# Refining a minibinder against a diguanylate cyclase

The target was a diguanylate cyclase from Oscillatoriales.

Target sequence: MDDLTQLANRRKFYLYMEHTLPSQKGQPISLILLDIDFFKPYNDNYGHLAGDLCLPRIAKAIQEAITASHKQKPYLAARYGGEEFAIILPGLKLKEALNVANQIRLKVLAKNIPHCGSEIGSCITLSAGVASQIIGDDLSPEDLILSADRGLDQAKNSGRNRVLSES

Starting binder sequence: NSGYLIEESAKKFNELLARAQASISELARKALEDSSYVDTHNEANDLMAQIVAVRNEAKRKGEPIDIDRVRSLTEQIEELLRQL

Computed backbone of the complex, before any changes:
């Protein structure tokens, strides 16, 4: 577990994928990768303590959005990197996962956390990439992650503060 | 003395930025309730990025912010909300 956010860490994220993929063959699975827009400038302007205090607020918004839109279905939310989060949503197809990602993005925006270093606004925003695949014998966690990462890059390159999928 | 004109334009920019942000926050709240508003919220965010780009360009050149352009962009964001 990540002490700061109380989410799973990167190690637990991979363990969850290892357990889930074999046990749910034939089912859809979605992955959301989230990144905090301009987080290095945020820390530069407000200090690293402020950045550390921001991360639990984002983690809470992630959990609230999933509870509201995914009810009590299984999922894993993880702090994947310093400013990056990952959510695994077994059983969800792409459209449903895009909606979950947008709910998270909008809940974080609604917190109105000031960000004077943002190049796109006045508050903290998230960008997200979403990937969805049917679980088969050949599905690797790396393929799903790469697809979500390409969506995330596209979200960043098209203006940030948005959710996109590859293709 | 362009220094104090730069400072005056920054104060006006902050007022307009706050107006634009208020409209974006309301659009975000509507999009939380109804995902059909997500595209309108994205459109407002693209306009907000242009507002920030105007300030950044002025800062890079050491010039006062183009307040007329910022006001026009702010009003476009406010109009997106009014059309809902």
């Amino acid at each position: 577990m990540d002490d700061l956010t109380q989410l799973a860490n990167r190690r637990k994220f991979y363990l969850y994928m290892e357990h889930t993929l074999p046990s749910q063959k034939g089912q859809p699975i979605s992955l959301i990768l989230l990144d905090i827009d301009f987080f290095k400038p945020y820390n530069d302007n407000y200090g690293h303590l402020a950045g550390d205090l921001c991360l639990p607020r984002i983690a809470k918004a992630i959990q609230e959005a999933i509870t509201a839109s995914h009810k009590q279905k299984p999922y894993l939310a993880a702090r994947y990197g310093g400013e990056e989060f990952a959510i695994i949503l077994p059983g969800l197809k792409l459209k449903e996962a895009l909606n979950v990602a947008n709910q998270i993005r909008l809940k974080v925006l609604a917190k109105n956390i000031p960000h004077c270093g943002s190049e796109i606004g006045s508050c903290i925003t998230l960008s997200a990439g979403v990937a969805s695949q049917i679980i088969g014998d050949d599905l690797s966690p790396e393929d799903l992650i790469l697809s979500a990462d390409r969506g995330l890059d596209q979200a960043k390159n098209s203006g940030r503060n948005r959710v996109l999928s590859e293709s | 003395n362009s220094g104090y004109l730069i400072e005056e334009s920054a104060k006006k920019f902050n007022e307009l930025l706050a107006r634009a942000q208020a409209s974006i926050s309301e659009l975000a709240r509507k999009a939380l309730e109804d995902s059909s508003y997500v595209d309108t919220h994205n459109e407002a965010n693209d306009l907000m990025a242009q507002i920030v780009a105007v300030r950044n360009e002025a800062k890079r050149k050491g010039e006062p912010i183009d307040i007329d352009r910022v006001r026009s962009l702010t009003e476009q964001i406010e109009e997106l909300l009014r059309q809902l």

All structures and binding changes came from a computational model, not from measurement.

## 1. Ile24Ser+Leu32Lys

The predicted interface for Ile24Ser+Leu32Lys was worse than that of the parent sequence, here the starting binder. On the binder's first helix, Ile24 had grazed target Leu109, while Leu32 had packed against target Gln103 and Leu106 and made a backbone hydrogen bond to Gln103. The candidate could not be placed reliably. Lost hydrophobic packing was a plausible cause, but neither swap could be blamed alone, and both were dropped.

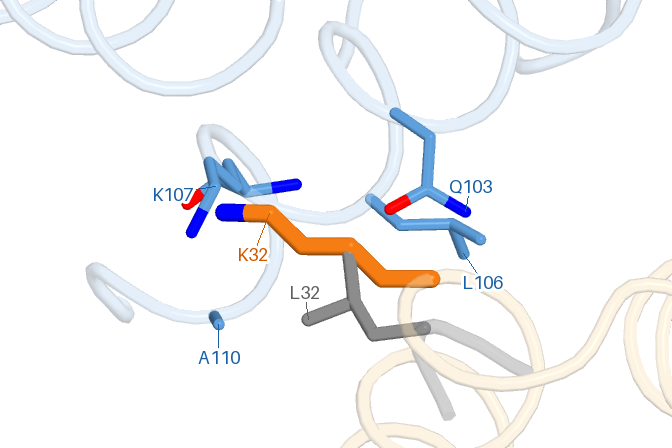
Leu32Lys overlaid on the parent's pose, with the old side chain gray, the new one orange, and target Gln103, Leu106, Lys107 and Ala110 blue. Each close-up shows one of several predicted models, with close polar atoms joined by dashes; a bond that most other predictions lack is treated as absent in the text.

## 2. Leu32Thr

Weaker binding was computed for Leu32Thr, and leucine stayed. No dependable pose emerged, but threonine, being shorter and more polar, probably could not cover target Leu106 as leucine had.

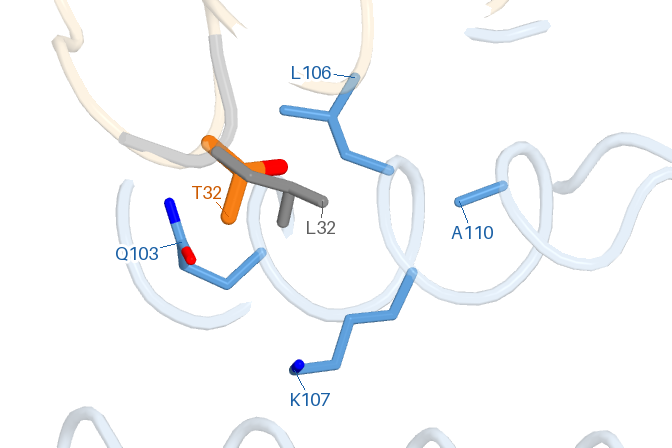
Leu32Thr overlaid on the parent's pose, near target Gln103, Leu106 and Lys107.

## 3. His41Tyr

His41Tyr was predicted to be a setback and was discarded. His41, on the binder's second helix, had rested against target Leu106 and Leu109. An aromatic ring can suit leucines, but the larger tyrosine may have lacked room. The candidate's placement was too uncertain to confirm this.

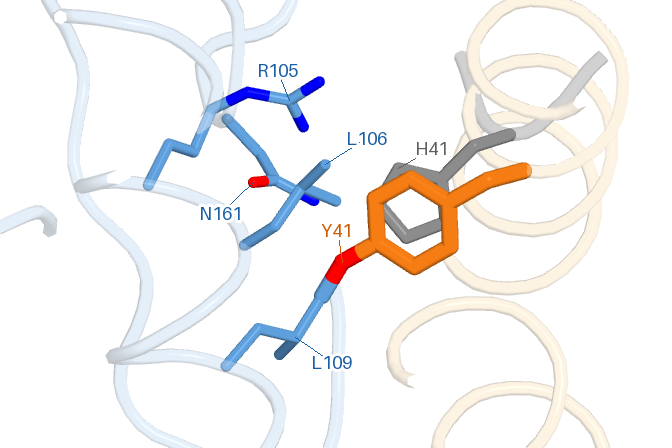
His41Tyr beside target Arg105, Leu106, Leu109 and Asn161.

## 4. Asn42Asp

With Asn42Asp, modelled binding came out weaker than for the parent sequence, which was retained. Asn42, on the binder's second helix, had only brushed target Arg105, Asn161 and Arg162. A negative charge near two arginines might seem attractive, yet no convincing complex formed, and the contacts did not explain why.

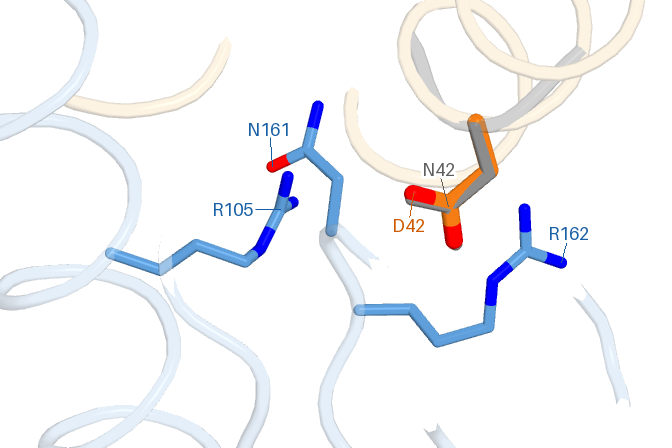
Asn42Asp overlaid on the parent's pose, near target Arg105, Asn161 and Arg162.

## 5. Leu17Arg

According to the model, Leu17Arg likely diminished binding. Leu17, on the binder's first helix, had lain against target Ser122 in a loop. A long, charged side chain may have fitted that small contact poorly, although there was no trustworthy pose to inspect. Leucine was kept.

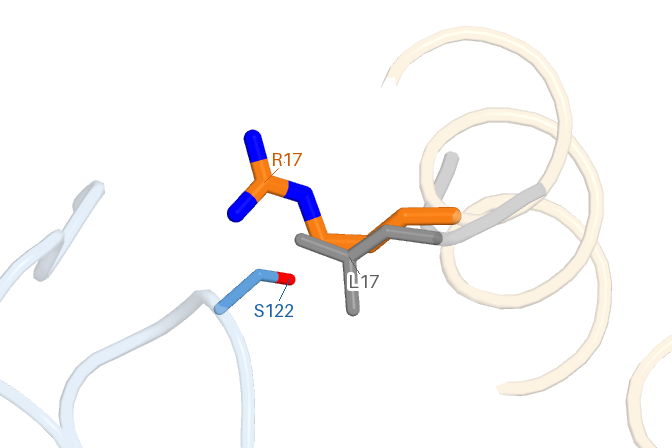
Leu17Arg beside target Ser122.

## 6. Leu17Phe+Leu32Glu

The modelled interface for Leu17Phe+Leu32Glu was poorer than that of the parent sequence, and neither swap was kept. One put a bulky ring where leucine had met target Ser122, and the other put a charge where leucine had covered target Leu106. Either could have disturbed packing, and the binding geometry remained unresolved.

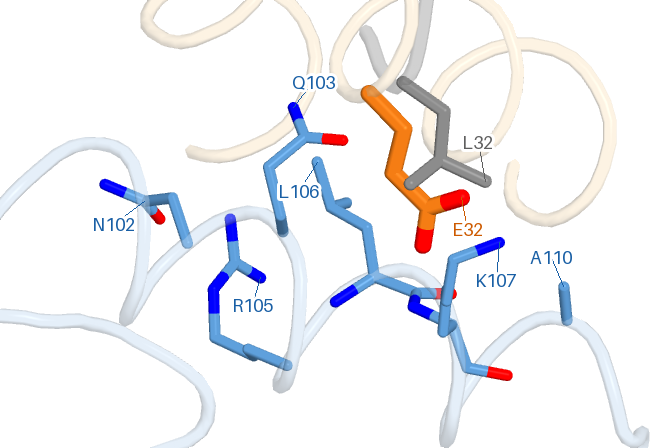
Leu32Glu overlaid on the parent's pose, with target residues including Gln103, Leu106 and Lys107.

## 7. Lys12Ala+Val38Ile

Tighter binding was computed for Lys12Ala+Val38Ile, which became the parent sequence. Binder position 12, on the first helix, made no persistent target contact before or after. Position 38, on the second, packed against target Asn102 as either valine or isoleucine. The extra carbon may have filled that space better, but the contacts showed no clear cause, and the swaps were not tested separately.

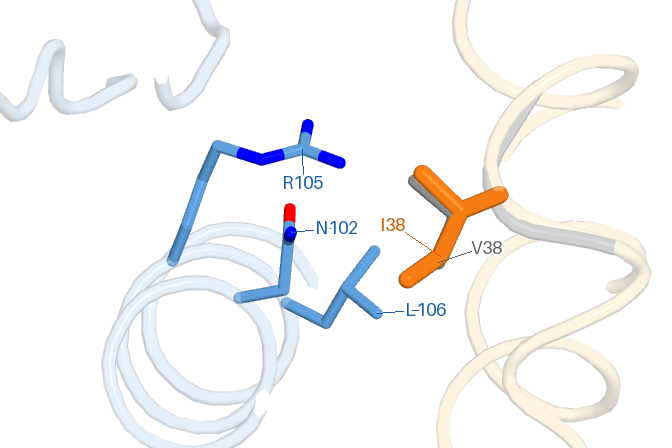
Val38Ile beside target Asn102, Arg105 and Leu106.

## 8. Leu32Val+Arg55Thr

Leu32Val+Arg55Thr was predicted to be a major setback and was dropped. In the parent sequence, Leu32 had nestled against target Gln103, Leu106 and Lys107, while Arg55 on the second helix had just reached target Ser118. The candidate had no reliable pose. Valine is hydrophobic but shorter than leucine and less suited to helices, which may have mattered, though the second swap could also have contributed.

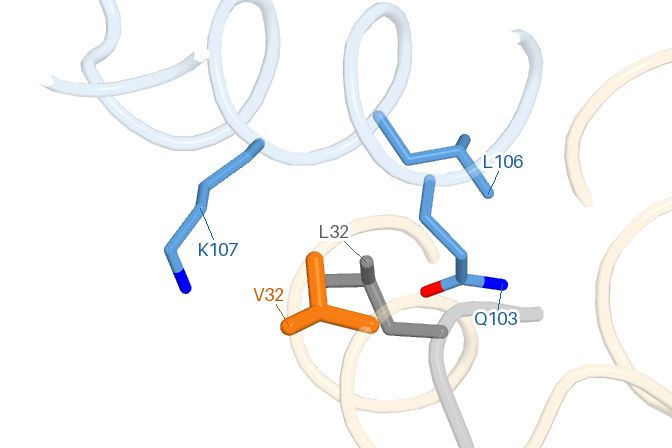
Leu32Val beside target Gln103, Leu106 and Lys107.

## 9. Ala31Ile+Asp46Gln

With Ala31Ile+Asp46Gln, predicted binding came out far weaker, so the parent sequence stood. Binder Ala31, on the first helix, had touched target Leu106, and Asp46, on the second, had formed a salt bridge with target Arg162. Isoleucine may have crowded a close fit, and neutral glutamine could not preserve the charge pair. The model settled on no pose, and the two effects could not be separated.

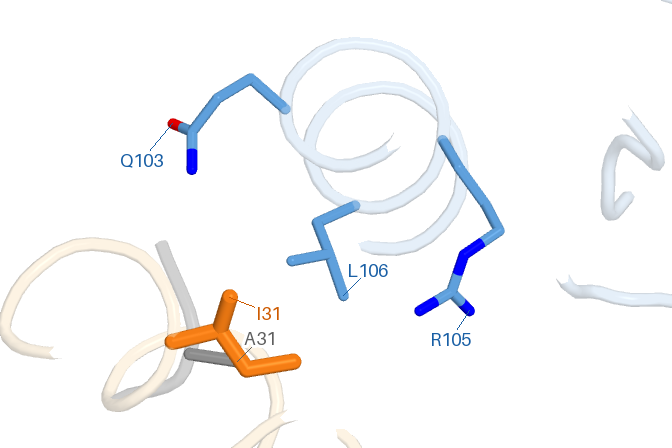
Ala31Ile overlaid on the parent's pose, near target Gln103, Arg105 and Leu106.

## 10. Ser35His+Val52Thr

The model indicated that Ser35His+Val52Thr greatly diminished binding, and the pair was discarded. On the binder's second helix, Ser35 had skimmed target Asn99, and Val52 had packed against target loop residues Glu119 and Gly121. Added bulk at 35 or a hydroxyl replacing a methyl at 52 could have been responsible, but the candidate's position on the target was unclear.

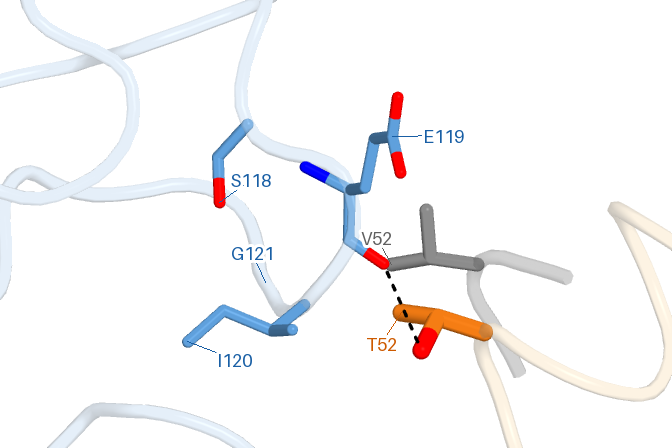
Val52Thr beside target Ser118, Glu119, Ile120 and Gly121.

## 11. His41Ser

The predicted interface for His41Ser was far better than that of the parent sequence, and the swap was carried forward. Histidine had pressed against target Leu106 and Leu109, whereas serine scarcely reached Leu106. The gains appeared elsewhere: binder Ile24 and Ala28 now packed against target Leu109, and binder Gln21 formed a hydrogen bond to target Asn112. Binder Asn45 lost its hydrogen bond to target Asn161.

A reasonable inference was that histidine had acted as a spacer, and that a smaller residue let the first helix settle closer. This also fitted the poorer prediction for the larger tyrosine. A side chain can make contacts of its own while preventing better ones.

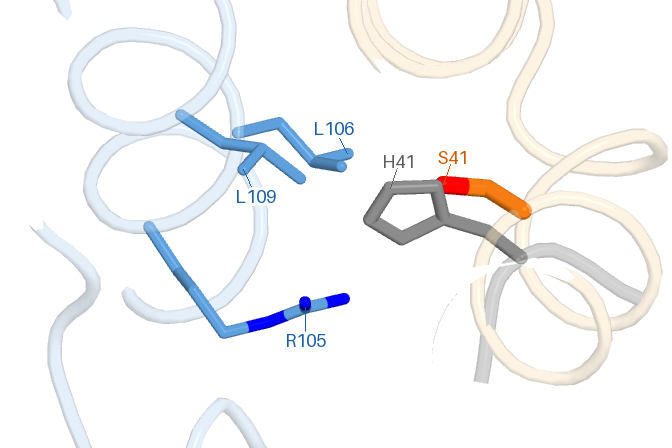
His41Ser beside target Arg105, Leu106 and Leu109.

## 12. Leu32Arg

Much weaker binding was computed for Leu32Arg, and leucine was retained. Arginine still lay against target Leu106 and Lys107, and exchanged packing with target Gln103 for a backbone hydrogen bond. However, its positive charge sat near that of Lys107, and binder Ile38 lost a contact with target Leu106. Repulsion and looser packing probably outweighed the hydrogen bond.

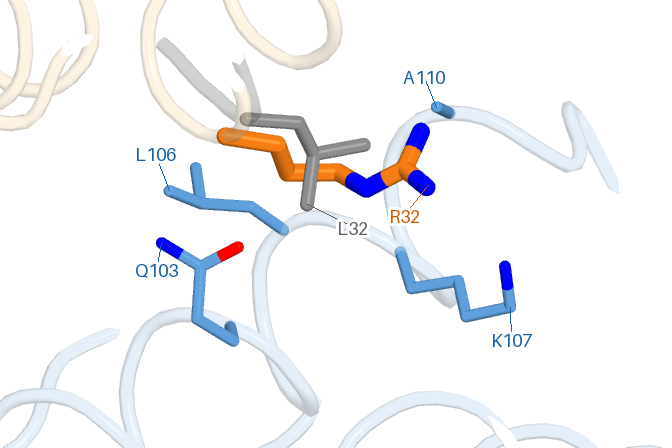
Leu32Arg beside target Gln103, Leu106, Lys107 and Ala110.

## 13. Ser25Val

Ser25Val was predicted to be an improvement and joined the parent sequence. On the binder's first helix, serine had hydrogen-bonded to target Asn112, whereas valine packed against both Asn112 and target Ala110. The lost bond may have cost little because binder Gln21 already offered Asn112 a polar partner.

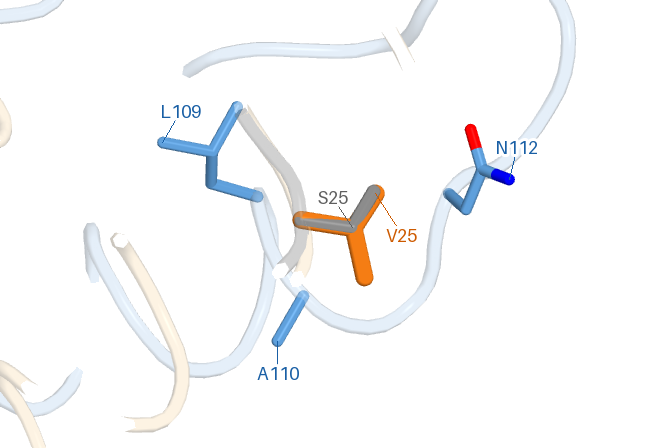
Ser25Val beside target Leu109, Ala110 and Asn112.

## 14. Leu32Arg

With Leu32Arg, now alongside Val25, modelled binding came out weaker than for the parent sequence, and the swap was rejected again. Arginine kept contact with target Leu106 and Lys107 but gave up packing against target Gln103. Its charge again lay close to Lys107, suggesting the same repulsion.

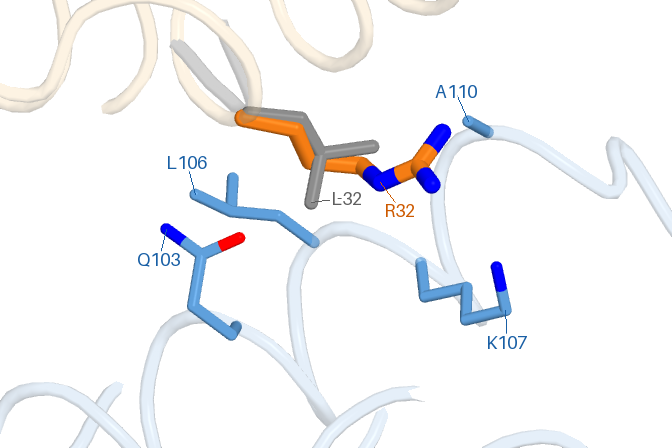
Leu32Arg with target Gln103, Leu106, Lys107 and Ala110.

## 15. Arg29Phe

According to the model, Arg29Phe likely had little effect on binding, so arginine stayed. On the binder's first helix, a glancing contact with target Ala110 became fuller packing with phenylalanine. The contacts did not reveal why this brought no benefit.

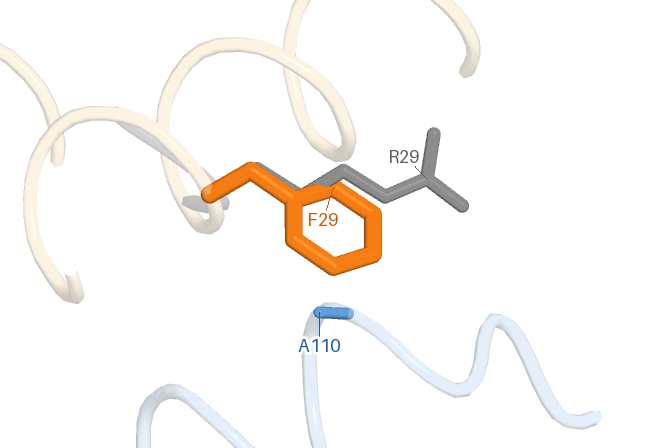
Arg29Phe beside target Ala110.

## The resulting design and the target's preferences

The best design carried Lys12Ala+Ser25Val+Val38Ile+His41Ser. It was predicted to bind far better than the starting binder, with a confidently modelled interface.

Final binder sequence: NSGYLIEESAKAFNELLARAQASIVELARKALEDSSYIDTSNEANDLMAQIVAVRNEAKRKGEPIDIDRVRSLTEQIEELLRQL

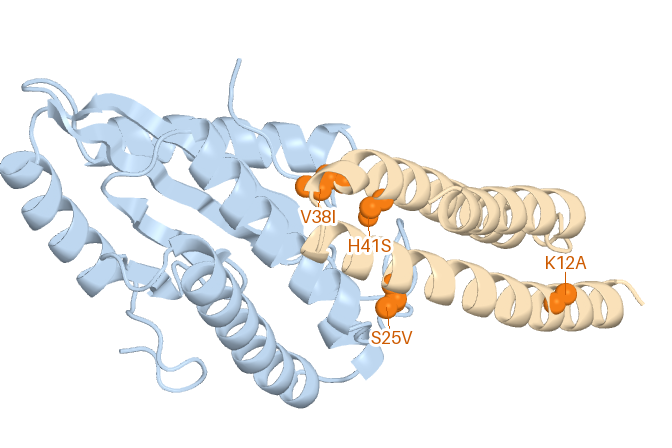
The whole final complex, with the target pale blue, the binder pale orange and side chains that differ from the start as orange spheres.

The predictions favored hydrophobic cover for the target helix bearing Leu106, Leu109 and Ala110, supplied by binder Ile24, Val25, Ala28, Ala31, Leu32 and Ile38, with a small residue at 41 apparently allowing a close approach. Binder Leu17, Met48, Ala49 and Val52 lined the target loop from Glu119 to Ser122, and Ala49 shared a backbone hydrogen bond with target Ile120. Polar links joined binder Gln21 to target Asn112 and Ser122, binder Asn42 to target Arg105, and the acidic binder Asp46 to target Arg162.

On the binder, the predictions argued against a ring at 41, arginine at 17 and aspartate at 42. They also favored keeping leucine at 32: every candidate that replaced it fared worse, and arginine there placed a like charge beside target Lys107.